# Mutating a nanobody against a Fusobacteriaceae nucleotidyltransferase domain protein

The target is a nucleotidyltransferase domain-containing protein from Fusobacteriaceae: MFGLEKRSEEELRAILILHGVEKAVIFGSRGSKKYKKTSDIDIAVFGDFTSTEINLMRWDIEESRIIYFVDLVHFEKVTDEEFKKSILEGKEFKIY

The starting nanobody, numbered sequentially like the target, is: QVQLQESGGGLVQAGGSLRLSCAASGNTSSIRAVGWYRQAPGKEREFVAAITKSGSTYYADSVKGRFTISRDNAKNTVYLQMNSLKPEDTAVYYCASPPHFYWGQGTQVTVSS

Predicted structure:
Amino acid sequence: MFGLEKRSEEELRAILILHGVEKAVIFGSRGSKKYKKTSDIDIAVFGDFTSTEINLMRWDIEESRIIYFVDLVHFEKVTDEEFKKSILEGKEFKIY
Amino acid sequence: QVQLQESGGGLVQAGGSLRLSCAASGNTSSIRAVGWYRQAPGKEREFVAAITKSGSTYYADSVKGRFTISRDNAKNTVYLQMNSLKPEDTAVYYCASPPHFYWGQGTQVTVSS
Repeated sequence: MFGLEKRSEEELRAILILHGVEKAVIFGSRGSKKYKKTSDIDIAVFGDFTSTEINLMRWDIEESRIIYFVDLVHFEKVTDEEFKKSILEGKEFKIY
Repeated sequence: QVQLQESGGGLVQAGGSLRLSCAASGNTSSIRAVGWYRQAPGKEREFVAAITKSGSTYYADSVKGRFTISRDNAKNTVYLQMNSLKPEDTAVYYCASPPHFYWGQGTQVTVSS
């Protein structure tokens, strides 16, 4: 679906599960199927998280075996309405 | 700070069962989820199962239907019930909870054919 290497996709999912993420959306190029093999992953996580908790998610992703650069966004902290719209038009990243 | 301690591993024949325990101590109220990982010799560590604070459970495809994760909040302990074990399940099993993944000694599970 998102053109992700399977091992990296599974590792990203496990990290998000263990941080208590229940809803996530891939947006940007991978959410619209306009991606190159090496494109970054743009992913928004939804939920009641502190900035510290979000930064710890980013840390775990950086220390992982995920081969892509991951730009992780906390949806509830986004203030730009156009950016919010682009995220909401993205595609659900299934956590299960 | 949270400390997690695994126990319950052992040697079992294929088709057998084991129950692993992950006992938590310290600031357990901050735990959002506890997960089990495993690492077989010469392989990378892989996700096995997780249970969240809300009680949702998640399983790797390779263990679905055979393993069950559960939690006893009174004992601050998460269990992994492993049924219908296969030699491919042989690994050191670790439990973990963010924010920091601290990989302890783990508990060895060996499934003989």

All structures and changes in binding described here come from computation, not experiment.

## The CDR loops and the target's helices

Step 1. What happens if the starting nanobody, our baseline, takes S54D, Y58W, P98K and H100S? In CDR2, S54 hydrogen-bonds to target E22, and Y58 lies against target I17, I95 and Y96. In CDR3, P98 rests on target L18 and H19, while H100 grazes target L56.

Result: Predicted affinity is much lower, and no reliable pose emerges. An aspartate may repel target E22, but the blame cannot be placed on any one mutation.

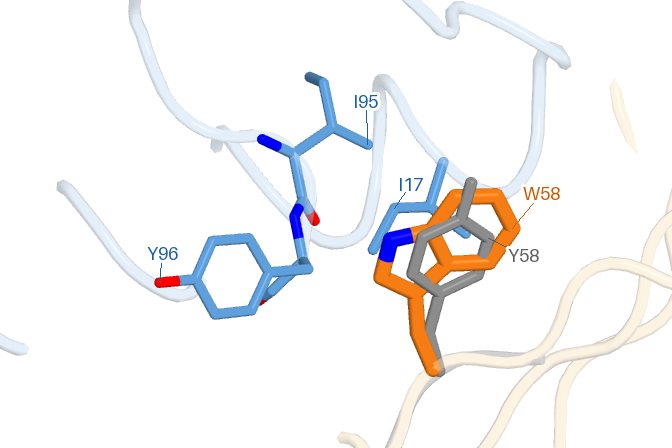
Y58W is overlaid near target I17, I95 and Y96, with the old side chain gray, the new one orange and the target blue. Dashes in these pictures mark polar contacts in a single prediction; the text goes by what most predictions agree on, which may be fewer bonds.

Step 2. How do P98R and P99T affect CDR3? The first proline touches target L18 and H19, the second target L56.

Result: The predicted effect is neutral, so the baseline stands. R98 meets target H19 and L56, and T99 touches target I15 and forms a backbone hydrogen bond to target D60. Binder F101 leaves target L18, so gains and losses may cancel.

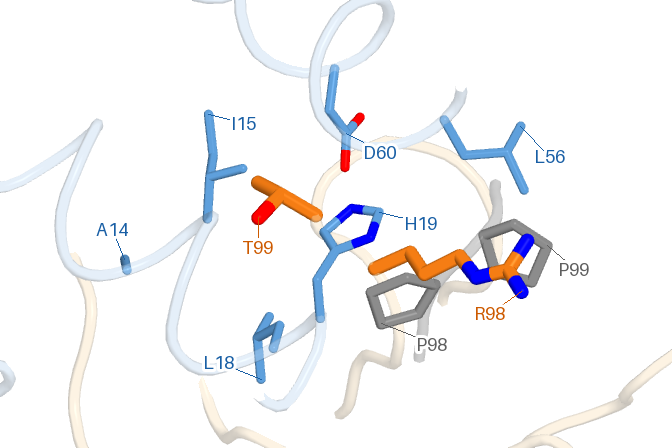
P98R and P99T appear with target I15, L18, H19, L56 and D60.

Step 3. What about R32L, G35D, A96V and P98L? R32 in CDR1 forms a salt bridge with target E53, bonds to target D48's backbone and touches target H19, G20 and F49. Binder G35 and A96 only brush target L18, which P98 contacts along with target H19.

Result: The combination is predicted to diminish binding sharply, leaving the pose uncertain. Losing the salt bridge, or placing a charge beside nonpolar target L18, could be responsible.

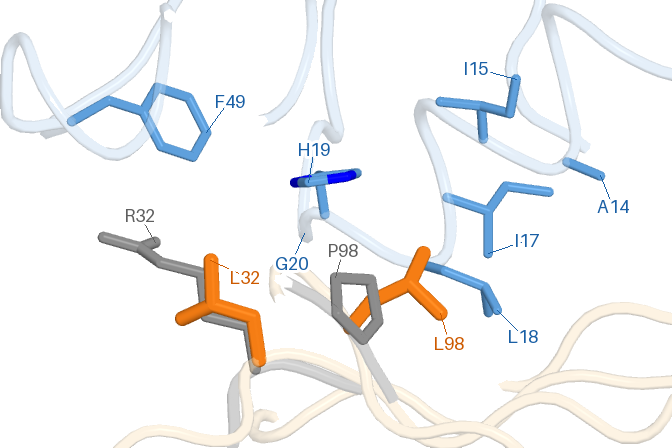
R32L and P98L are overlaid near target L18, H19, G20 and F49.

Step 4. What follows from H100W and F101V in CDR3? H100 hardly reaches target L56, whereas F101 presses on target L18 and D60.

Result: The modelled interaction gets far weaker, with no dependable pose. Valine may be too short to replace the ring, or tryptophan too bulky for its site.

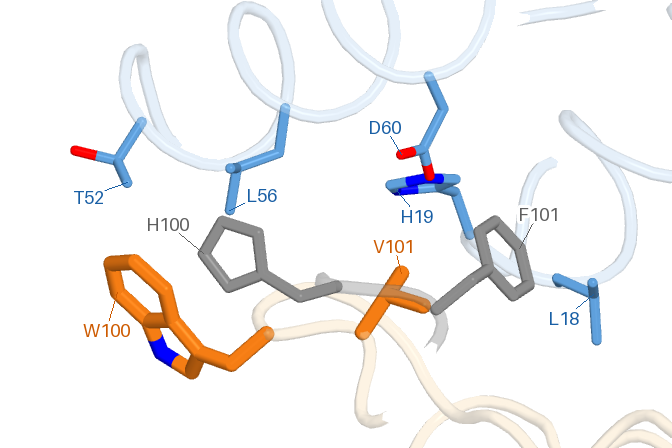
H100W and F101V are shown with target L18, L56 and D60.

Step 5. How does the nanobody fare with R32Y, G35V, T52V and F101I? R32 pairs with target E53, and F101 covers target L18 and D60. Binder G35 and T52 lightly touch target L18 and I17, respectively.

Result: The predicted effect is strongly negative, and the binder cannot be placed with confidence. The charge at 32 and the ring at 101 are again plausible losses, though neither is tested alone.

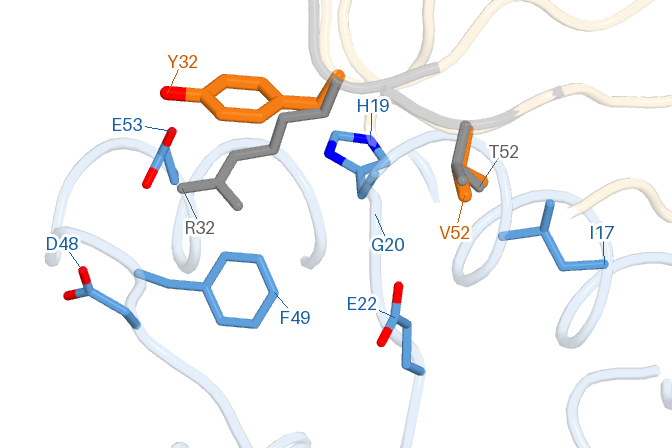
R32Y and T52V are overlaid near target I17, H19, D48 and E53.

Step 6. What do V34T, S56Q, P98S and P99Y do together? V34 in CDR1 skims target L18, and S56 in CDR2 has no steady partner. P98 sits on target L18 and H19, and P99 on target L56.

Result: Predicted affinity is higher, and this becomes the baseline. Y99 hydrogen-bonds to target E11, touches target I15 and S64, and bonds through its backbone to target D60. Binder H100 gains target E63, while F101 trades target L18 for target L56 and W59. T34, Q56 and S98 make only glancing contacts. Tyrosine's ring and hydroxyl seem suited to this partly nonpolar, partly acidic patch, but the credit belongs to the set.

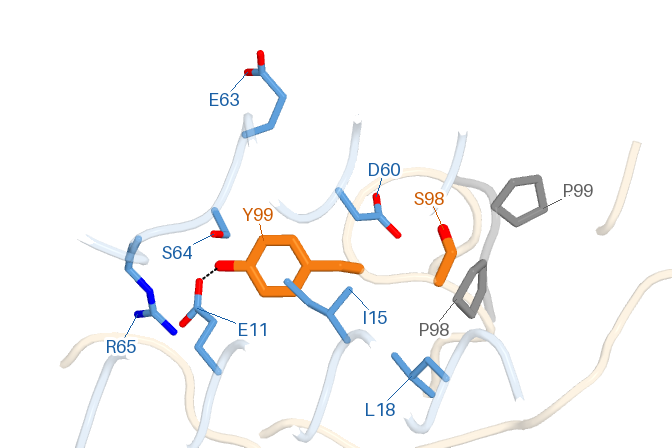
P99Y and P98S are overlaid near target E11, I15, L18, D60 and S64.

Step 7. Where do A33F, Y58W, S98R and F101N lead? A33 in CDR1 sits on target L18, and Y58 lies along target I17. S98 grazes target L18, H19 and D60, and F101 contacts target L56, W59 and D60.

Result: Much weaker binding is predicted, without a trustworthy pose, and the baseline stays. Crowding at 33 or 58, or loss of nonpolar surface at 101, could each contribute.

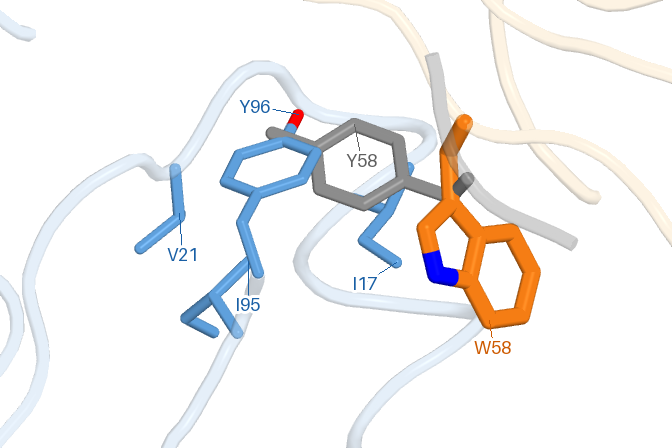
Y58W is drawn beside target I17, V21, I95 and Y96.

## The patches around target E53, E11 and Y96

Step 8. What comes of R32K with T57W? R32 engages target H19, G20, D48, F49 and E53, while T57 in CDR2 makes no lasting contact.

Result: The pair is predicted to boost binding and joins the baseline. K32 keeps the salt bridge and still touches target H19 and G20, so arginine's other contacts appear dispensable. W57 brushes target Y96, and binder T52 now settles against that tyrosine. The contacts do not reveal which mutation helps.

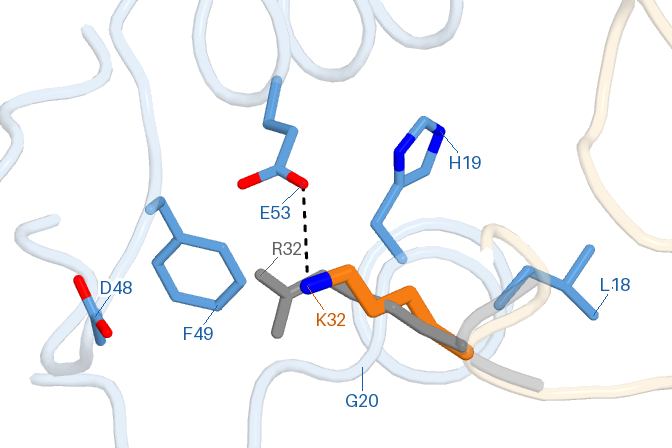
R32K appears with target H19, G20, D48, F49 and E53.

Step 9. How does CDR3 respond to S97W and Y99R? S97 just reaches target L18. Y99 bonds to target E11 and D60 and lies against target I15 and S64.

Result: The pair is predicted to be highly deleterious and is dropped. R99 forms a salt bridge with target E11 but also approaches the positive target R65, and W97 still only skims target L18. Binder T52 loses target Y96, and Y58 loses a hydrogen bond to target E10. Charge repulsion and a disturbed CDR2 may outweigh the new bridge.

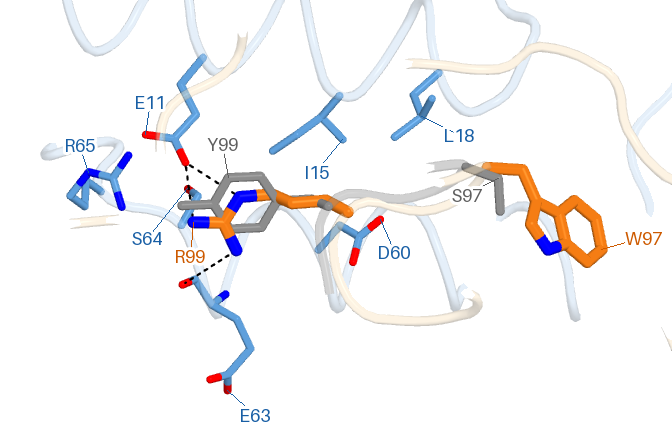
Y99R and S97W are shown with target E11, L18, D60 and R65.

Step 10. What does T52N do on its own? T52 in CDR2 leans on target Y96.

Result: The modelled interaction gets stronger, and T52N enters the baseline. N52 hydrogen-bonds to target Y96, and binder A33 gains contact with target I17. The amide probably offers the reach and geometry for a bond that threonine does not make.

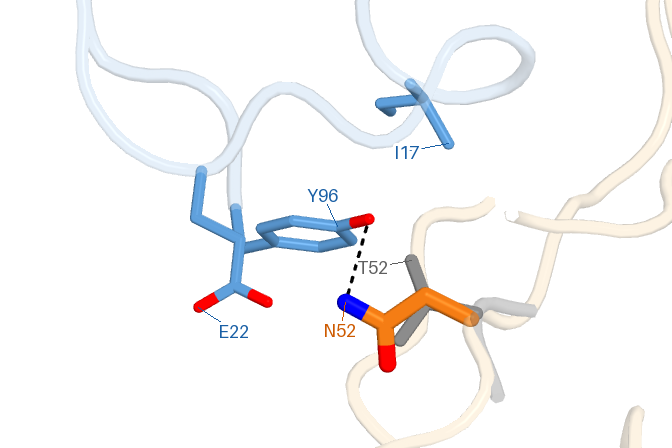
T52N is drawn with target I17, E22 and Y96.

Step 11. And A33V? The alanine's methyl group sits against target I17 and L18.

Result: Predicted affinity falls steeply, so alanine stays. V33 touches the same residues, but binder N52 switches from target Y96 to target E22, and K32 leaves target H19. Framework E44 also loses its salt bridge to target R7. A branched side chain apparently lacks room here and shifts the whole binder.

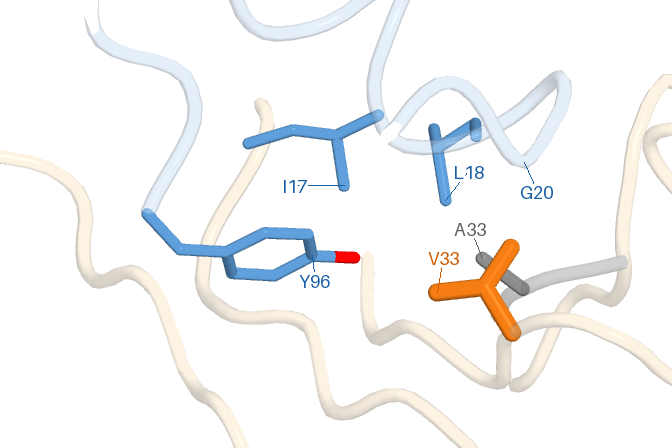
A33V appears beside target I17, L18, G20 and Y96.

## CDR3 and the edge of CDR2

Step 12. What changes with Q56R and H100R? Q56 now rests on target Y96, and H100 hydrogen-bonds to target D60 and to target E63's backbone.

Result: Predicted affinity is about the same, and neither mutation is kept. R56 adds a salt bridge to target E22. R100 touches target W59, D60 and E63 without histidine's hydrogen bonds, and F101 slips off target L56 and D60. The gain in one loop may offset the losses in the other.

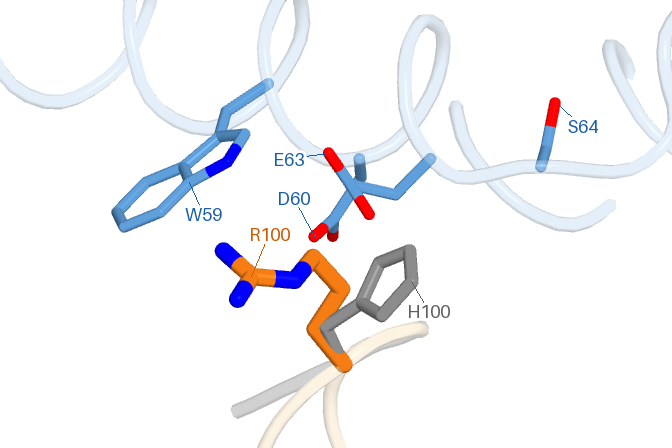
H100R is shown with target W59, D60, E63 and S64.

Step 13. What is the effect of Q56N and Y99P? Q56 contacts target Y96, while Y99 spans target E11, I15, D60 and S64.

Result: The modelled interaction becomes much weaker, and the baseline holds. N56 still meets target Y96, but P99 abandons the tyrosine's site for a backbone bond to target H19. H100 loses its backbone bond to target D60. Proline has no ring hydroxyl or backbone NH to donate a hydrogen bond, making it the likelier cause.

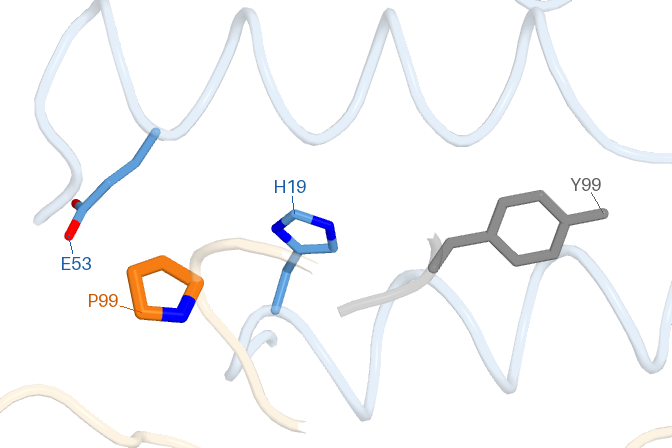
Y99P is overlaid near target H19 and E53.

Step 14. How does S97M fare alone? S97 makes only faint contact with target L18.

Result: The mutation is predicted to be neutral and is not adopted. Binder Y99 gains a hydrogen bond to target R65, but M97 itself stays marginal, so its extra length seems to find little to grip.

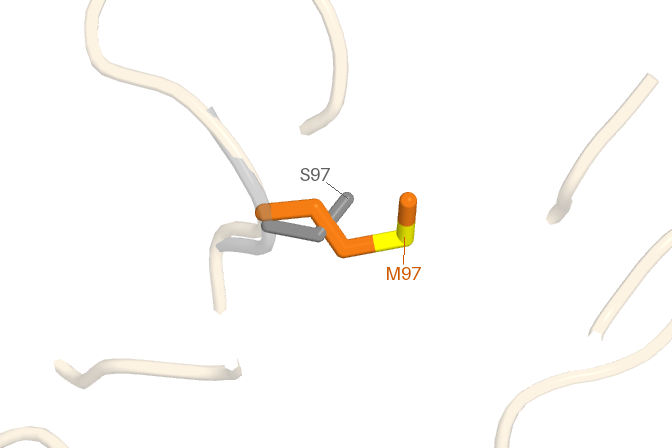
S97M is shown with no target residue close enough to draw.

## The borders of target L18 and Y96

Step 15. What about T34L with W57Y? T34 skims target L18, and W57 skims target Y96.

Result: Predicted binding hardly moves, leaving the baseline in place. Both replacements make equally slight contacts, suggesting that these side chains lie outside the core of the interface.

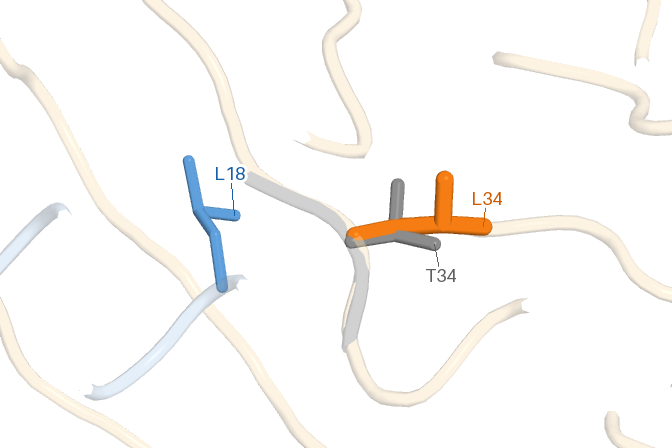
T34L is drawn beside target L18.

Step 16. What does Q56M do? The glutamine lies against target Y96.

Result: No clear change in affinity is predicted, so Q56 remains. M56 touches target Y96 and E22, and N52 gains a bond to the latter, while framework R45 nears the like-charged target R65. Glutamine's amide appears unnecessary for this contact.

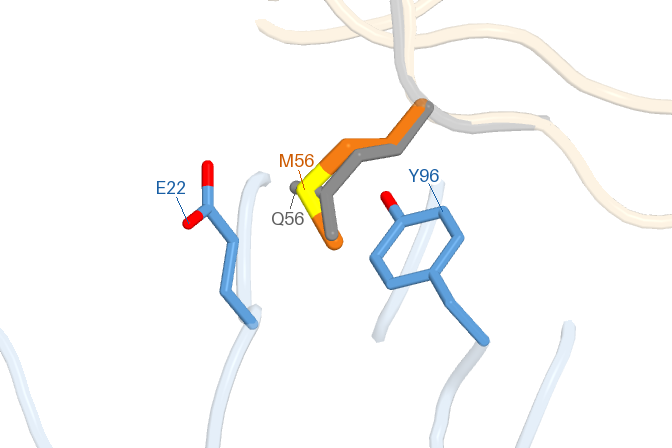
Q56M appears with target E22 and Y96.

Step 17. What does W57Y do by itself? W57 only brushes target Y96.

Result: The modelled interaction is essentially unchanged, and W57 stays. Y57 brushes the same residue, and binder R45 again approaches target R65. Either ring seems acceptable, which also suggests that T34L contributes little in step 15.

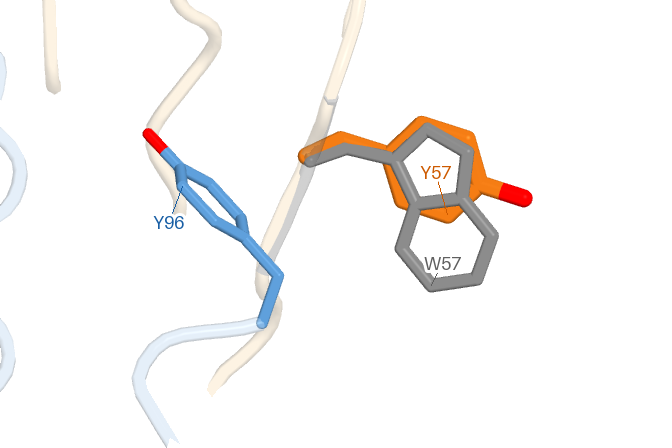
W57Y is shown next to target Y96.

Step 18. What happens with Q56R and Y99Q? Q56 touches target Y96, and Y99 bonds to target E11 and D60 while covering target I15 and S64.

Result: The predicted effect is negative, and the pair is set aside. R56 again pairs with target E22, but Q99 contacts only target L56. H100 loses its backbone bond to target D60, and F101 leaves target L56 and W59. Because Q56R also occurs in neutral step 12, losing the tyrosine is the more probable cause.

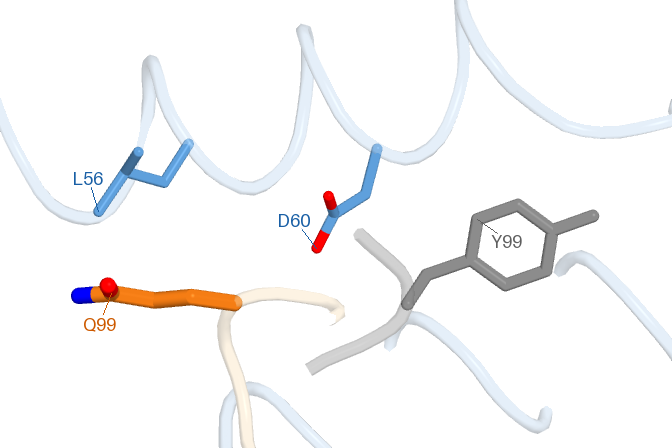
Y99Q is overlaid near target L56 and D60.

## What this target wants from a binder

The best design comes from step 10 and carries R32K, V34T, T52N, S56Q, T57W, P98S and P99Y. Its interface is modelled with confidence, and its predicted affinity is far higher than at the start: QVQLQESGGGLVQAGGSLRLSCAASGNTSSIKATGWYRQAPGKEREFVAAINKSGQWYYADSVKGRFTISRDNAKNTVYLQMNSLKPEDTAVYYCASSYHFYWGQGTQVTVSS

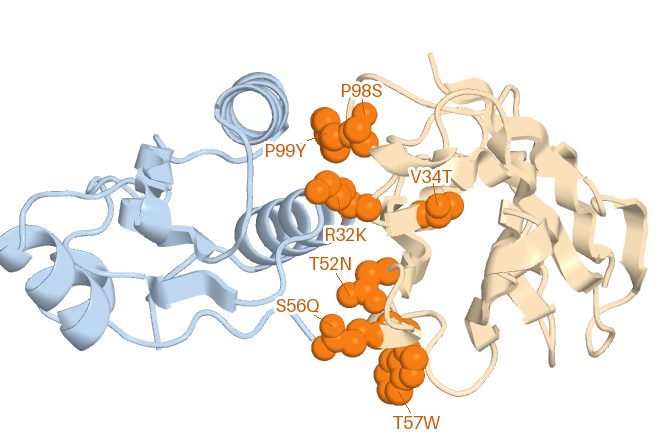
The final complex shows the target in pale blue, the binder in pale orange and the mutated side chains as orange spheres.

In CDR3, the predictions favor tyrosine at 99, lying on target I15 and bonding to target E11 and D60. Beside it, H100 bonds to target D60 and E63, and F101 covers target L56 and W59. Every variant lacking that phenylalanine is predicted to bind far more weakly, though each has other mutations too.

In CDR1, they favor a positive residue at 32 facing target E53 and a small alanine at 33 against target I17 and L18. In CDR2, they favor asparagine at 52, bonding to target Y96, and retain Y58 along target E10, R13 and I17. The framework also takes part: Y37 and F47 rest on target L18 and A14, E44 pairs with target R7 and R65, and R45's backbone bonds to target R65.

Binder positions 34, 56, 57 and 97 tolerate some substitutions with little predicted change. The predictions argue against enlarging A33, replacing Y99, or trading existing hydrogen bonds and packing for a new salt bridge, especially one that brings a positive charge near target R65.